# Tuning a minibinder against a Ruminococcus DUF4314 protein

The target is a DUF4314 domain-containing protein from Ruminococcus, possibly just one domain of it: MRIPSRNEVESYRSRYPAGTRICCDCMSDDPRPVPPGTTGTVMGVDDMCSIMVSWDNGQGLSLVPGVDSFHVISQEESQSEAHDMGMQL

The starting design is an 89-residue minibinder: GYIPVVSAERTFEKDGKTYTMRVSRLKSGNLKAQIFDENGKLLIFAIEASKEDLIASIKTQPQFKLLFSSPEGKAVRDDDDFYDEVVNN

The predicted pose of the binder on its target:
Amino acid sequence: MRIPSRNEVESYRSRYPAGTRICCDCMSDDPRPVPPGTTGTVMGVDDMCSIMVSWDNGQGLSLVPGVDSFHVISQEESQSEAHDMGMQL
Amino acid sequence: GYIPVVSAERTFEKDGKTYTMRVSRLKSGNLKAQIFDENGKLLIFAIEASKEDLIASIKTQPQFKLLFSSPEGKAVRDDDDFYDEVVNN
């Protein structure tokens, strides 16, 4: 079983901090995969570099980088065309 | 946010280290499982609609396999007691 280095784990934690909005593109090797397009919120990254996600469909299921496909949804990017003076300065 | 209706915690020992497992029944009816190390660090997180799916989701996680699986046995016996207490109550 491969164990990531501390630097590798910290790199993932920096890229996917808790609260990050994320979208599943493909989850193929799970018994109950979330469907493509499902969004969720990152709860944290574990010591195996799995990204723990609370999915909007009610599941709590991790993403495995290099196995599952996903992308980060920036609230700034996803809302940029519709944004006004709300939370943005 | 999921607000737990019922939760139970149990401690268990593996390889000289102490862990805490918390199982919660949420208002949605879903079950949440968390495993913490002795310092309170979240190691395992899952939310599923049934006990069977919750157990399967936990056991497939690389971090669970790293820490708790053995070639001989699958689980800490107290896990079944926790699940039964929370799920059936």

The site combines target strands bearing Met43, Met52 and the Gly58 to Ser62 stretch with loops bearing Pro31, Arg32 and Met48. The binder meets it mainly through its fourth strand and first two helices.

Every structure and outcome here is computed, and none comes from an assay. Each variant is compared with the template, the best design so far, and all swaps are in the binder.

## 1. Phe45Ile + Asp53Glu

When you put Phe45Ile + Asp53Glu into the binder, predicted affinity falls sharply. In the template, Phe45 on the fourth strand lies against target Met43, Met52, Ser54 and Gly60, while Asp53 on the first helix forms a salt bridge with target Arg32. The variant has no reliable bound structure. Glutamate keeps the charge, so suspicion leans toward losing the ring, a good partner for methionine.

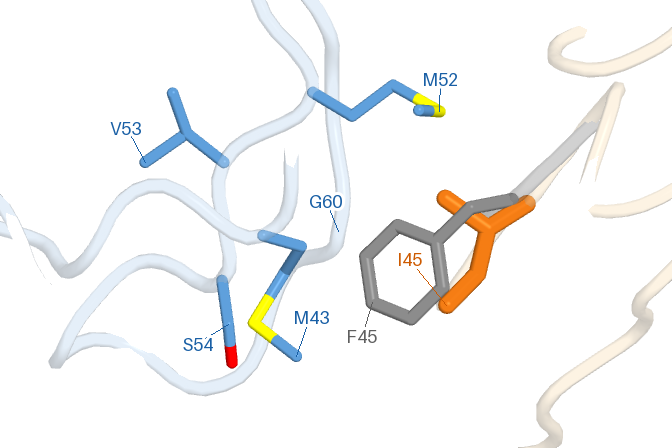
Phe45Ile overlaid on the template's pose near target Met43 and Met52, with the old side chain gray, the new one orange and target residues blue. Throughout, dashed lines are the polar contacts of just the one model drawn; the description keeps to bonds found in a majority of the models.

## 2. Phe45Thr + Asp53Gln

The prediction for Phe45Thr + Asp53Gln reads: probably a much worse binder. No dependable pose emerges. Threonine offers the target's methionines little greasy surface, and glutamine has no charge for target Arg32. Either could be responsible.

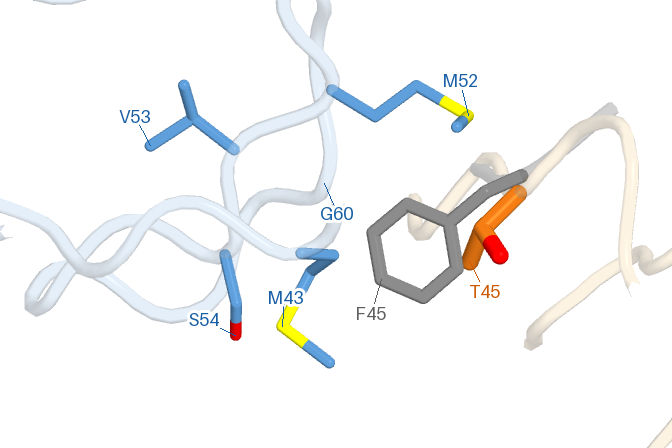
Phe45Thr overlaid on the template's pose, beside target Met43, Met52 and Ser54.

## 3. Glu48Gly + Asp53Gln

The Glu48Gly + Asp53Gln variant's predicted engagement with the target fades badly. Glu48, on the fourth strand, normally pairs with target Arg32 and hydrogen-bonds to target Gln59. Both of the arginine's acidic partners go at once, which may explain why the binder finds no convincing position.

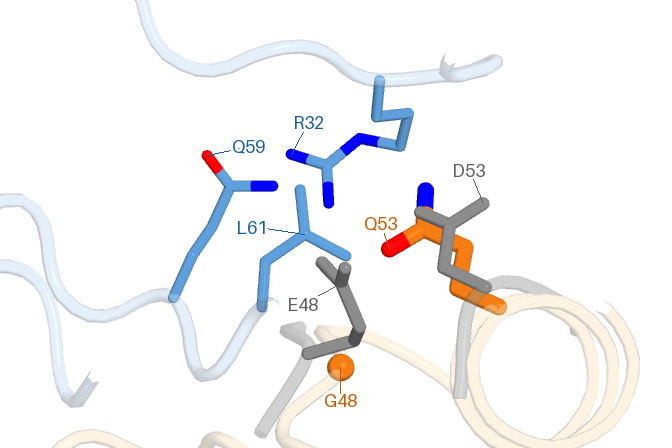
Glu48Gly + Asp53Gln overlaid on the template's pose, near target Arg32, Gln59 and Leu61.

## 4. Ala49Gly + Ser57Thr

With Ala49Gly + Ser57Thr, predicted affinity rises greatly. Ser57, on the first helix, only grazes target Gly60 and Leu61, whereas threonine packs against that leucine, plausibly through its extra methyl group. Loop position 49 makes no lasting contact either way, though glycine could ease the backbone, so the credit stays shared.

Elsewhere, binder Ile44 now meets target Met52 and binder Ala56 meets target Pro31, while binder Lys41 loses its salt bridge to target Asp47. This variant becomes the template.

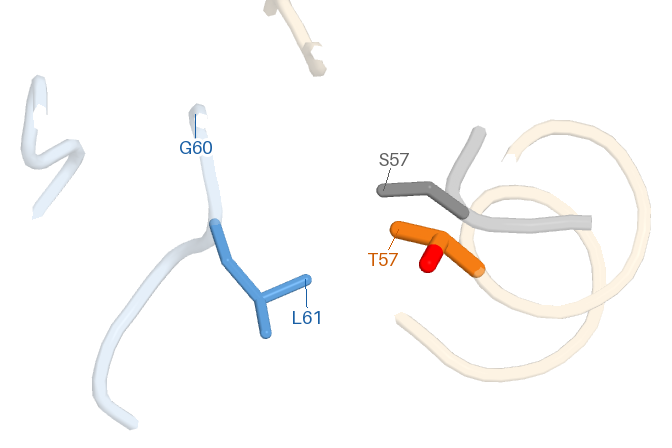
Ser57Thr beside target Gly60 and Leu61.

## 5. Ile44Met + Phe45Gly

Ile44Met + Phe45Gly comes out of the calculation as probably a far weaker binder, with no trustworthy pose. Both original residues touch target Met52, and Phe45 also covers target Met43. Glycine removes that cover and tends to destabilize strands, which a flexible methionine next door seems unlikely to repair.

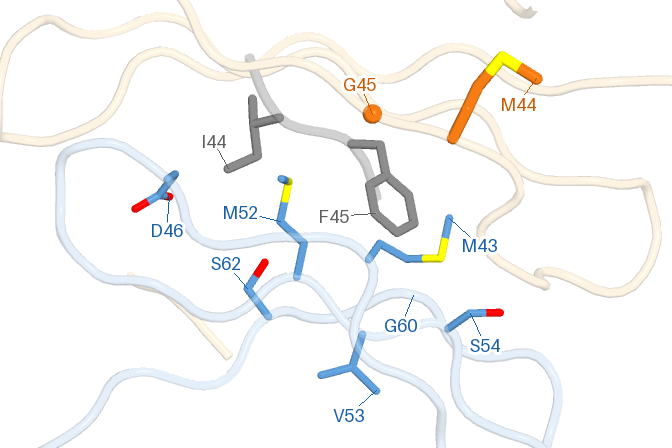
Ile44Met + Phe45Gly near target Met43, Asp46 and Met52.

## 6. Ile47Val + Ala56Val

Engagement of the Ile47Val + Ala56Val variant is expected to fade steeply. Yet Val47, on the fourth strand, still touches target Gln59 and Gly60 and keeps the backbone hydrogen bond to that glycine. Val56, like the alanine, rests on target Pro31.

Binder Thr60 loses its contact with that proline, but binder Lys41 also escapes the like charge of target Arg13. These contacts don't account for so large a drop.

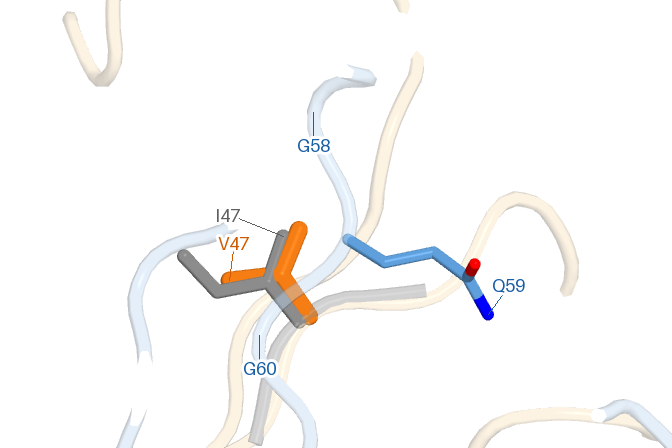
Ile47Val beside target Gly58, Gln59 and Gly60.

## 7. Ala46Ile + Glu48Tyr

Put in Ala46Ile + Glu48Tyr, and computed affinity plunges. Ala46, on the fourth strand, just brushes target Gly60, and Glu48 hydrogen-bonds to target Gln59. The variant has no settled pose. Two bulkier residues may crowd the pairing of binder and target strands.

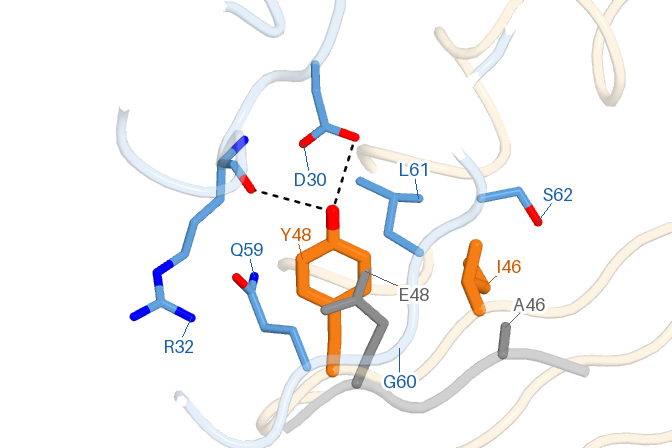
Ala46Ile + Glu48Tyr near target Arg32, Gln59, Gly60 and Leu61.

## 8. Ile44Val + Phe45Leu

The modelled verdict on Ile44Val + Phe45Leu is a much poorer binder, again without a reliable pose. Both swaps stay hydrophobic but shrink the surface offered to target Met43 and Met52. This patch appears to need size and shape as well as greasiness.

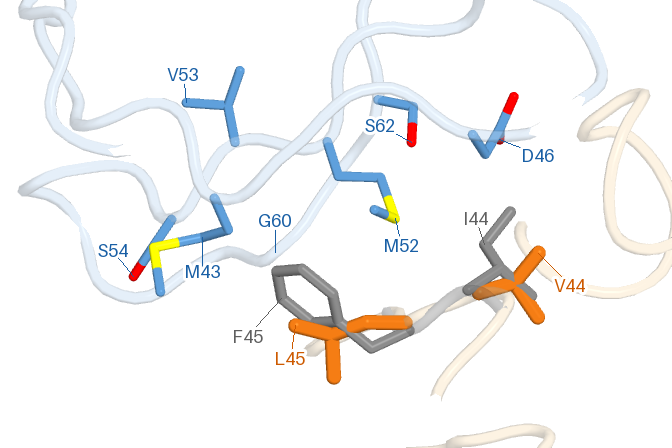
Ile44Val + Phe45Leu overlaid on the template's pose, near target Met43 and Met52.

## 9. Ile44Thr + Gln63Met

The Ile44Thr + Gln63Met variant's predicted hold on the target weakens greatly. Thr44 only skims target Asp46 and Met52, where isoleucine packed against the methionine. On the second helix, Met63 keeps glutamine's packing against target Asp46, Asp47 and Met48 but gives up its hydrogen bonds to the backbone of the last two. Binder Glu48 also loses its bond to target Gln59. This pair alone can't show which swap costs more.

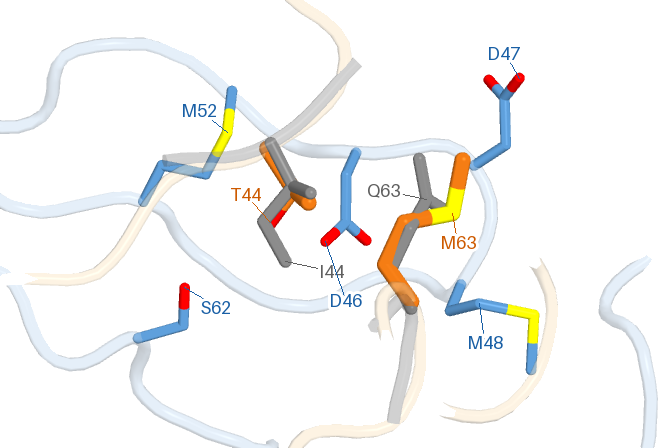
Ile44Thr + Gln63Met near target Asp46, Asp47, Met48 and Met52.

## 10. Asn30Asp + Ala56His

When Asn30Asp + Ala56His goes in, predicted affinity drops a long way, and the pose becomes uncertain. Asn30, on the third strand, hydrogen-bonds to the backbone of target Gly58, and aspartate lacks its donor group. Histidine may also be too large for alanine's spot against target Pro31.

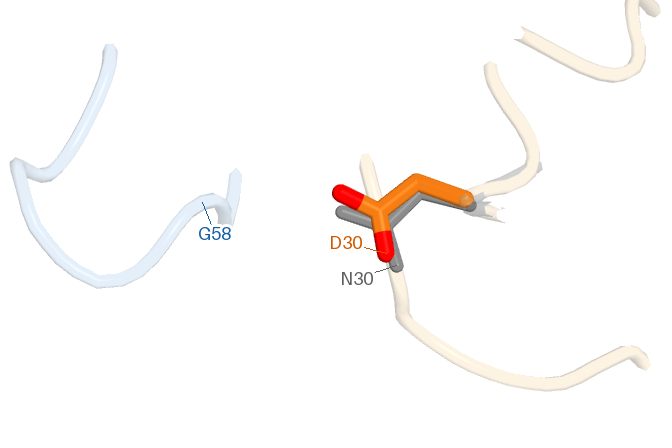
Asn30Asp overlaid on the template's pose, beside target Gly58.

## 11. Ala46Gln + Leu66Met

Ala46Gln + Leu66Met is predicted to be a far worse binder, with no credible placement. Leu66, on the second helix, packs against target Met48, a job methionine could plausibly do. That makes the longer side chain at 46, close to target Gly60, the likelier problem.

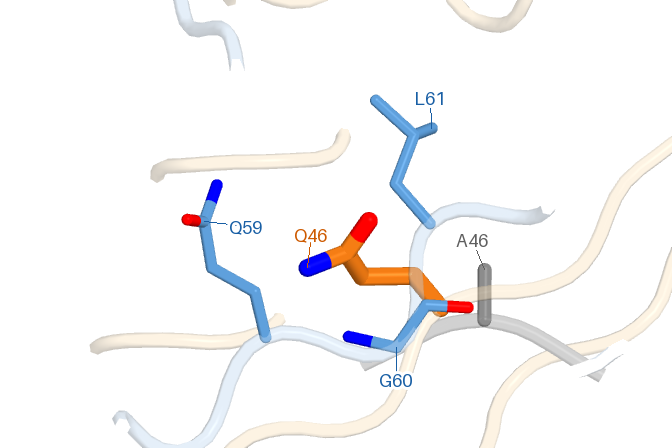
Ala46Gln near target Gln59, Gly60 and Leu61.

## 12. Gln61Phe + Leu66Asn

The Gln61Phe + Leu66Asn variant's modelled engagement falls away sharply, leaving no dependable pose. Gln61, in a binder loop, hydrogen-bonds to the backbone of target Ser62, which a phenyl ring cannot do. Asparagine meanwhile offers target Met48 a polar group in place of leucine. Both look like chemical mismatches.

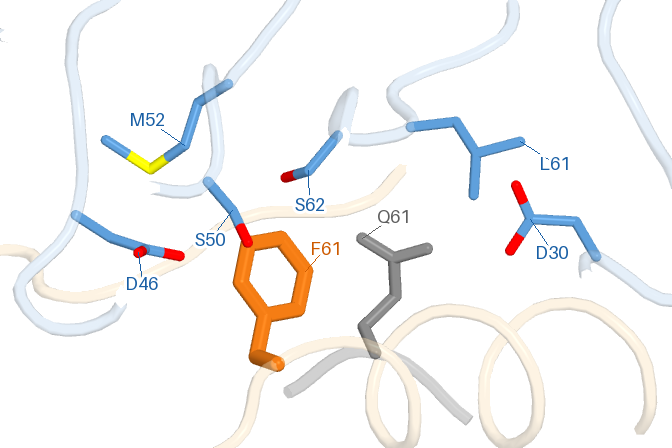
Gln61Phe overlaid on the template's pose, near target Asp46, Leu61 and Ser62.

## 13. Phe45Leu + Ile47Asn

Introduce Phe45Leu + Ile47Asn, and expected affinity tumbles. No firm pose is found. Besides the ring over the target's methionines, the binder loses isoleucine's packing on target Gln59 and Gly60. Asparagine favors strands less, so it may also loosen the backbone pairing.

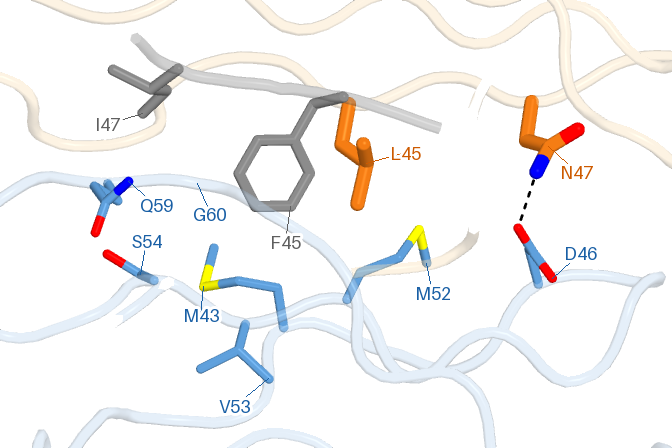
Phe45Leu + Ile47Asn near target Met43, Met52, Gln59 and Gly60.

## 14. Phe45Tyr + Asp53Ser

For Phe45Tyr + Asp53Ser, the computed reading is a much weaker binder with no reliable pose. Tyrosine keeps the ring but adds a hydroxyl that may fit poorly near target Met43 and Met52. Serine also removes the salt bridge to target Arg32, so tyrosine can't be blamed alone.

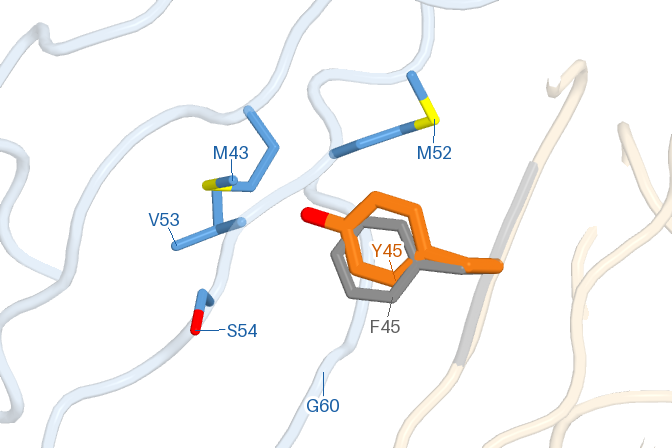
Phe45Tyr overlaid on the template's pose, beside target Met43, Met52 and Ser54.

## 15. Tyr2Leu + Gln63Met

The Tyr2Leu + Gln63Met variant's predicted engagement intensifies. Loop position 2 has no stable target contact before or after. Met63 again packs against target Asp46, Asp47 and Met48 without glutamine's hydrogen bonds. A nonpolar side chain may suit that methionine, though the contacts don't clearly explain the gain.

Since Met63 works here, Ile44Thr is the likelier culprit in variant 9. Both swaps enter the template.

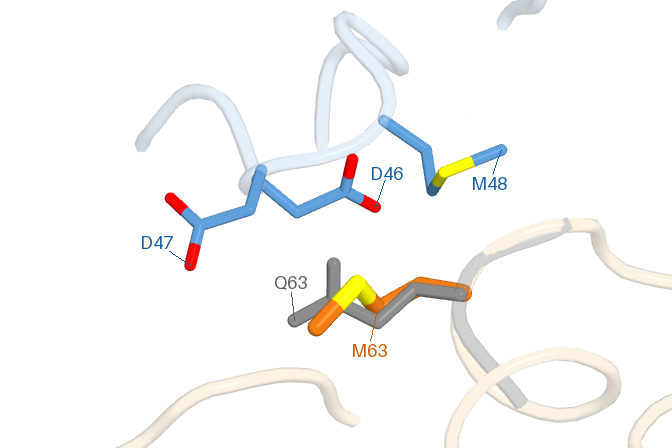
Gln63Met beside target Asp46, Asp47 and Met48.

## 16. Ala46Ser + Met63Gln

With Ala46Ser + Met63Gln in place, predicted affinity falls steeply and the pose is unresolved. Position 63 returns to glutamine, which earlier templates accommodated against target Asp46 through Met48. That hints that even a small polar addition at 46, beside target Gly60, is unwelcome.

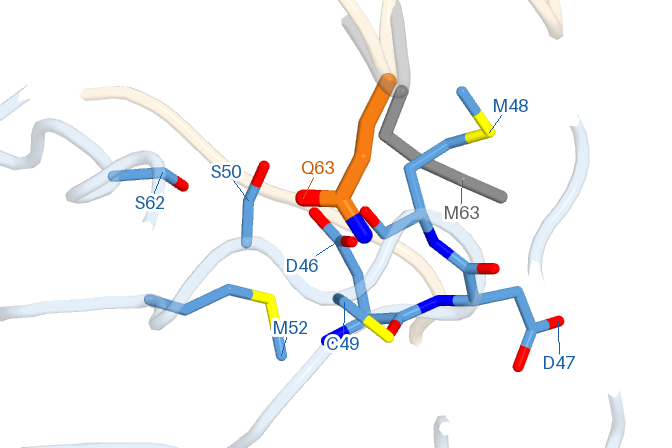
Met63Gln overlaid on the template's pose, near target Asp46, Asp47 and Met48.

## 17. Thr60Ile + Asp80Leu

The prediction for Thr60Ile + Asp80Leu reads: probably a better binder. On the first helix, Thr60 touches target Pro31, while the larger isoleucine reaches target Asp30 too. Position 80, on the fourth helix, has no steady target contact in either form. Broader packing at 60 is a plausible cause, but it isn't isolated.

Binder Asn30 regains its hydrogen bond to target Gly58, and Phe45 its contact with target Gly60. Binder Asp53 loses its salt bridge to target Arg32, and binder Gln61 its bond to the backbone of target Ser62. This is the new template.

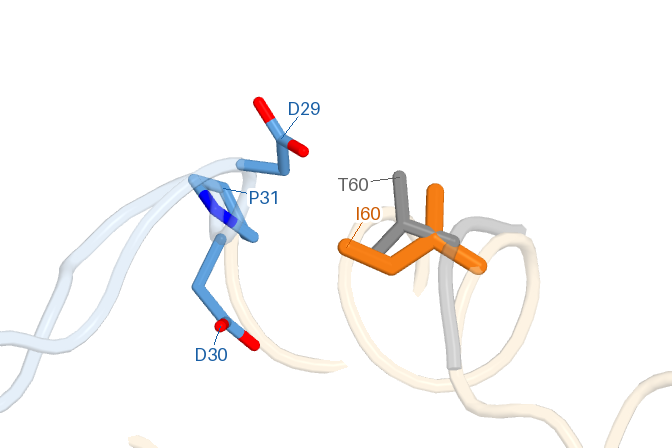
Thr60Ile beside target Asp29, Asp30 and Pro31.

## 18. Ile47Asp + Met63Gln

The Ile47Asp + Met63Gln variant's engagement is predicted to fade severely, with no convincing pose. Aspartate puts a charge and a poor strand former where isoleucine lay against target Gln59 and Gly60. That probably matters more than the return to glutamine against target Asp46 through Met48.

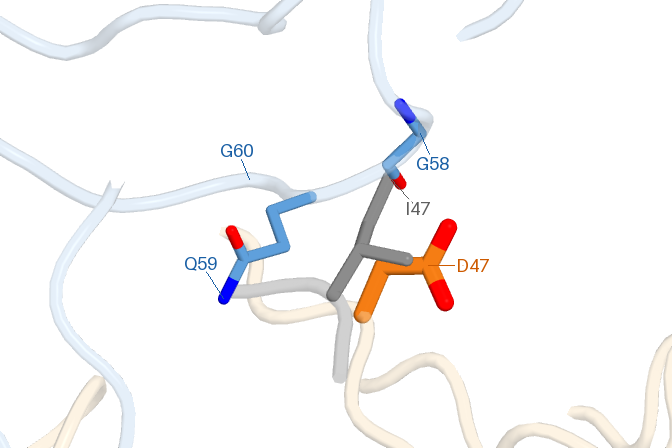
Ile47Asp overlaid on the template's pose, beside target Gly58, Gln59 and Gly60.

## The final design

The best design overall is variant 17: GLIPVVSAERTFEKDGKTYTMRVSRLKSGNLKAQIFDENGKLLIFAIEGSKEDLIATIKIQPMFKLLFSSPEGKAVRDDLDFYDEVVNN

It carries Tyr2Leu + Ala49Gly + Ser57Thr + Thr60Ile + Gln63Met + Asp80Leu. It is predicted to bind far better than the starting design, and its interface is modelled with confidence.

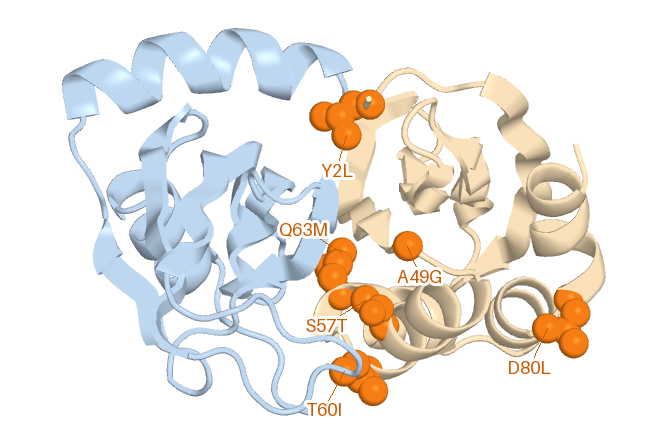
The final complex, with the target pale blue, the binder pale orange and side chains that differ from the start as orange spheres.

## What this target wants

The predictions favor an intact fourth strand on the binder. That means sizeable hydrophobic residues, Ile44 and Phe45, over the target's Met43 and Met52 patch, a small Ala46, and Ile47 paired by its backbone with target Gly60. Glu48 supplies a negative charge for target Arg32 and a hydrogen bond to target Gln59. Nearby, binder Asn30 and Gln61 provide polar partners for target Gly58 and Ser62.

On the helices, they favor mostly nonpolar packing: binder Ala56 and Ile60 around target Pro31, Thr57 on target Leu61, and Pro62, Met63 and Leu66 around target Met48.

They argue against changing binder positions 44 through 48, enlarging Ala56, or stripping the acidic partners from target Arg32. Because every swap came paired with another, these position-by-position preferences remain inferences.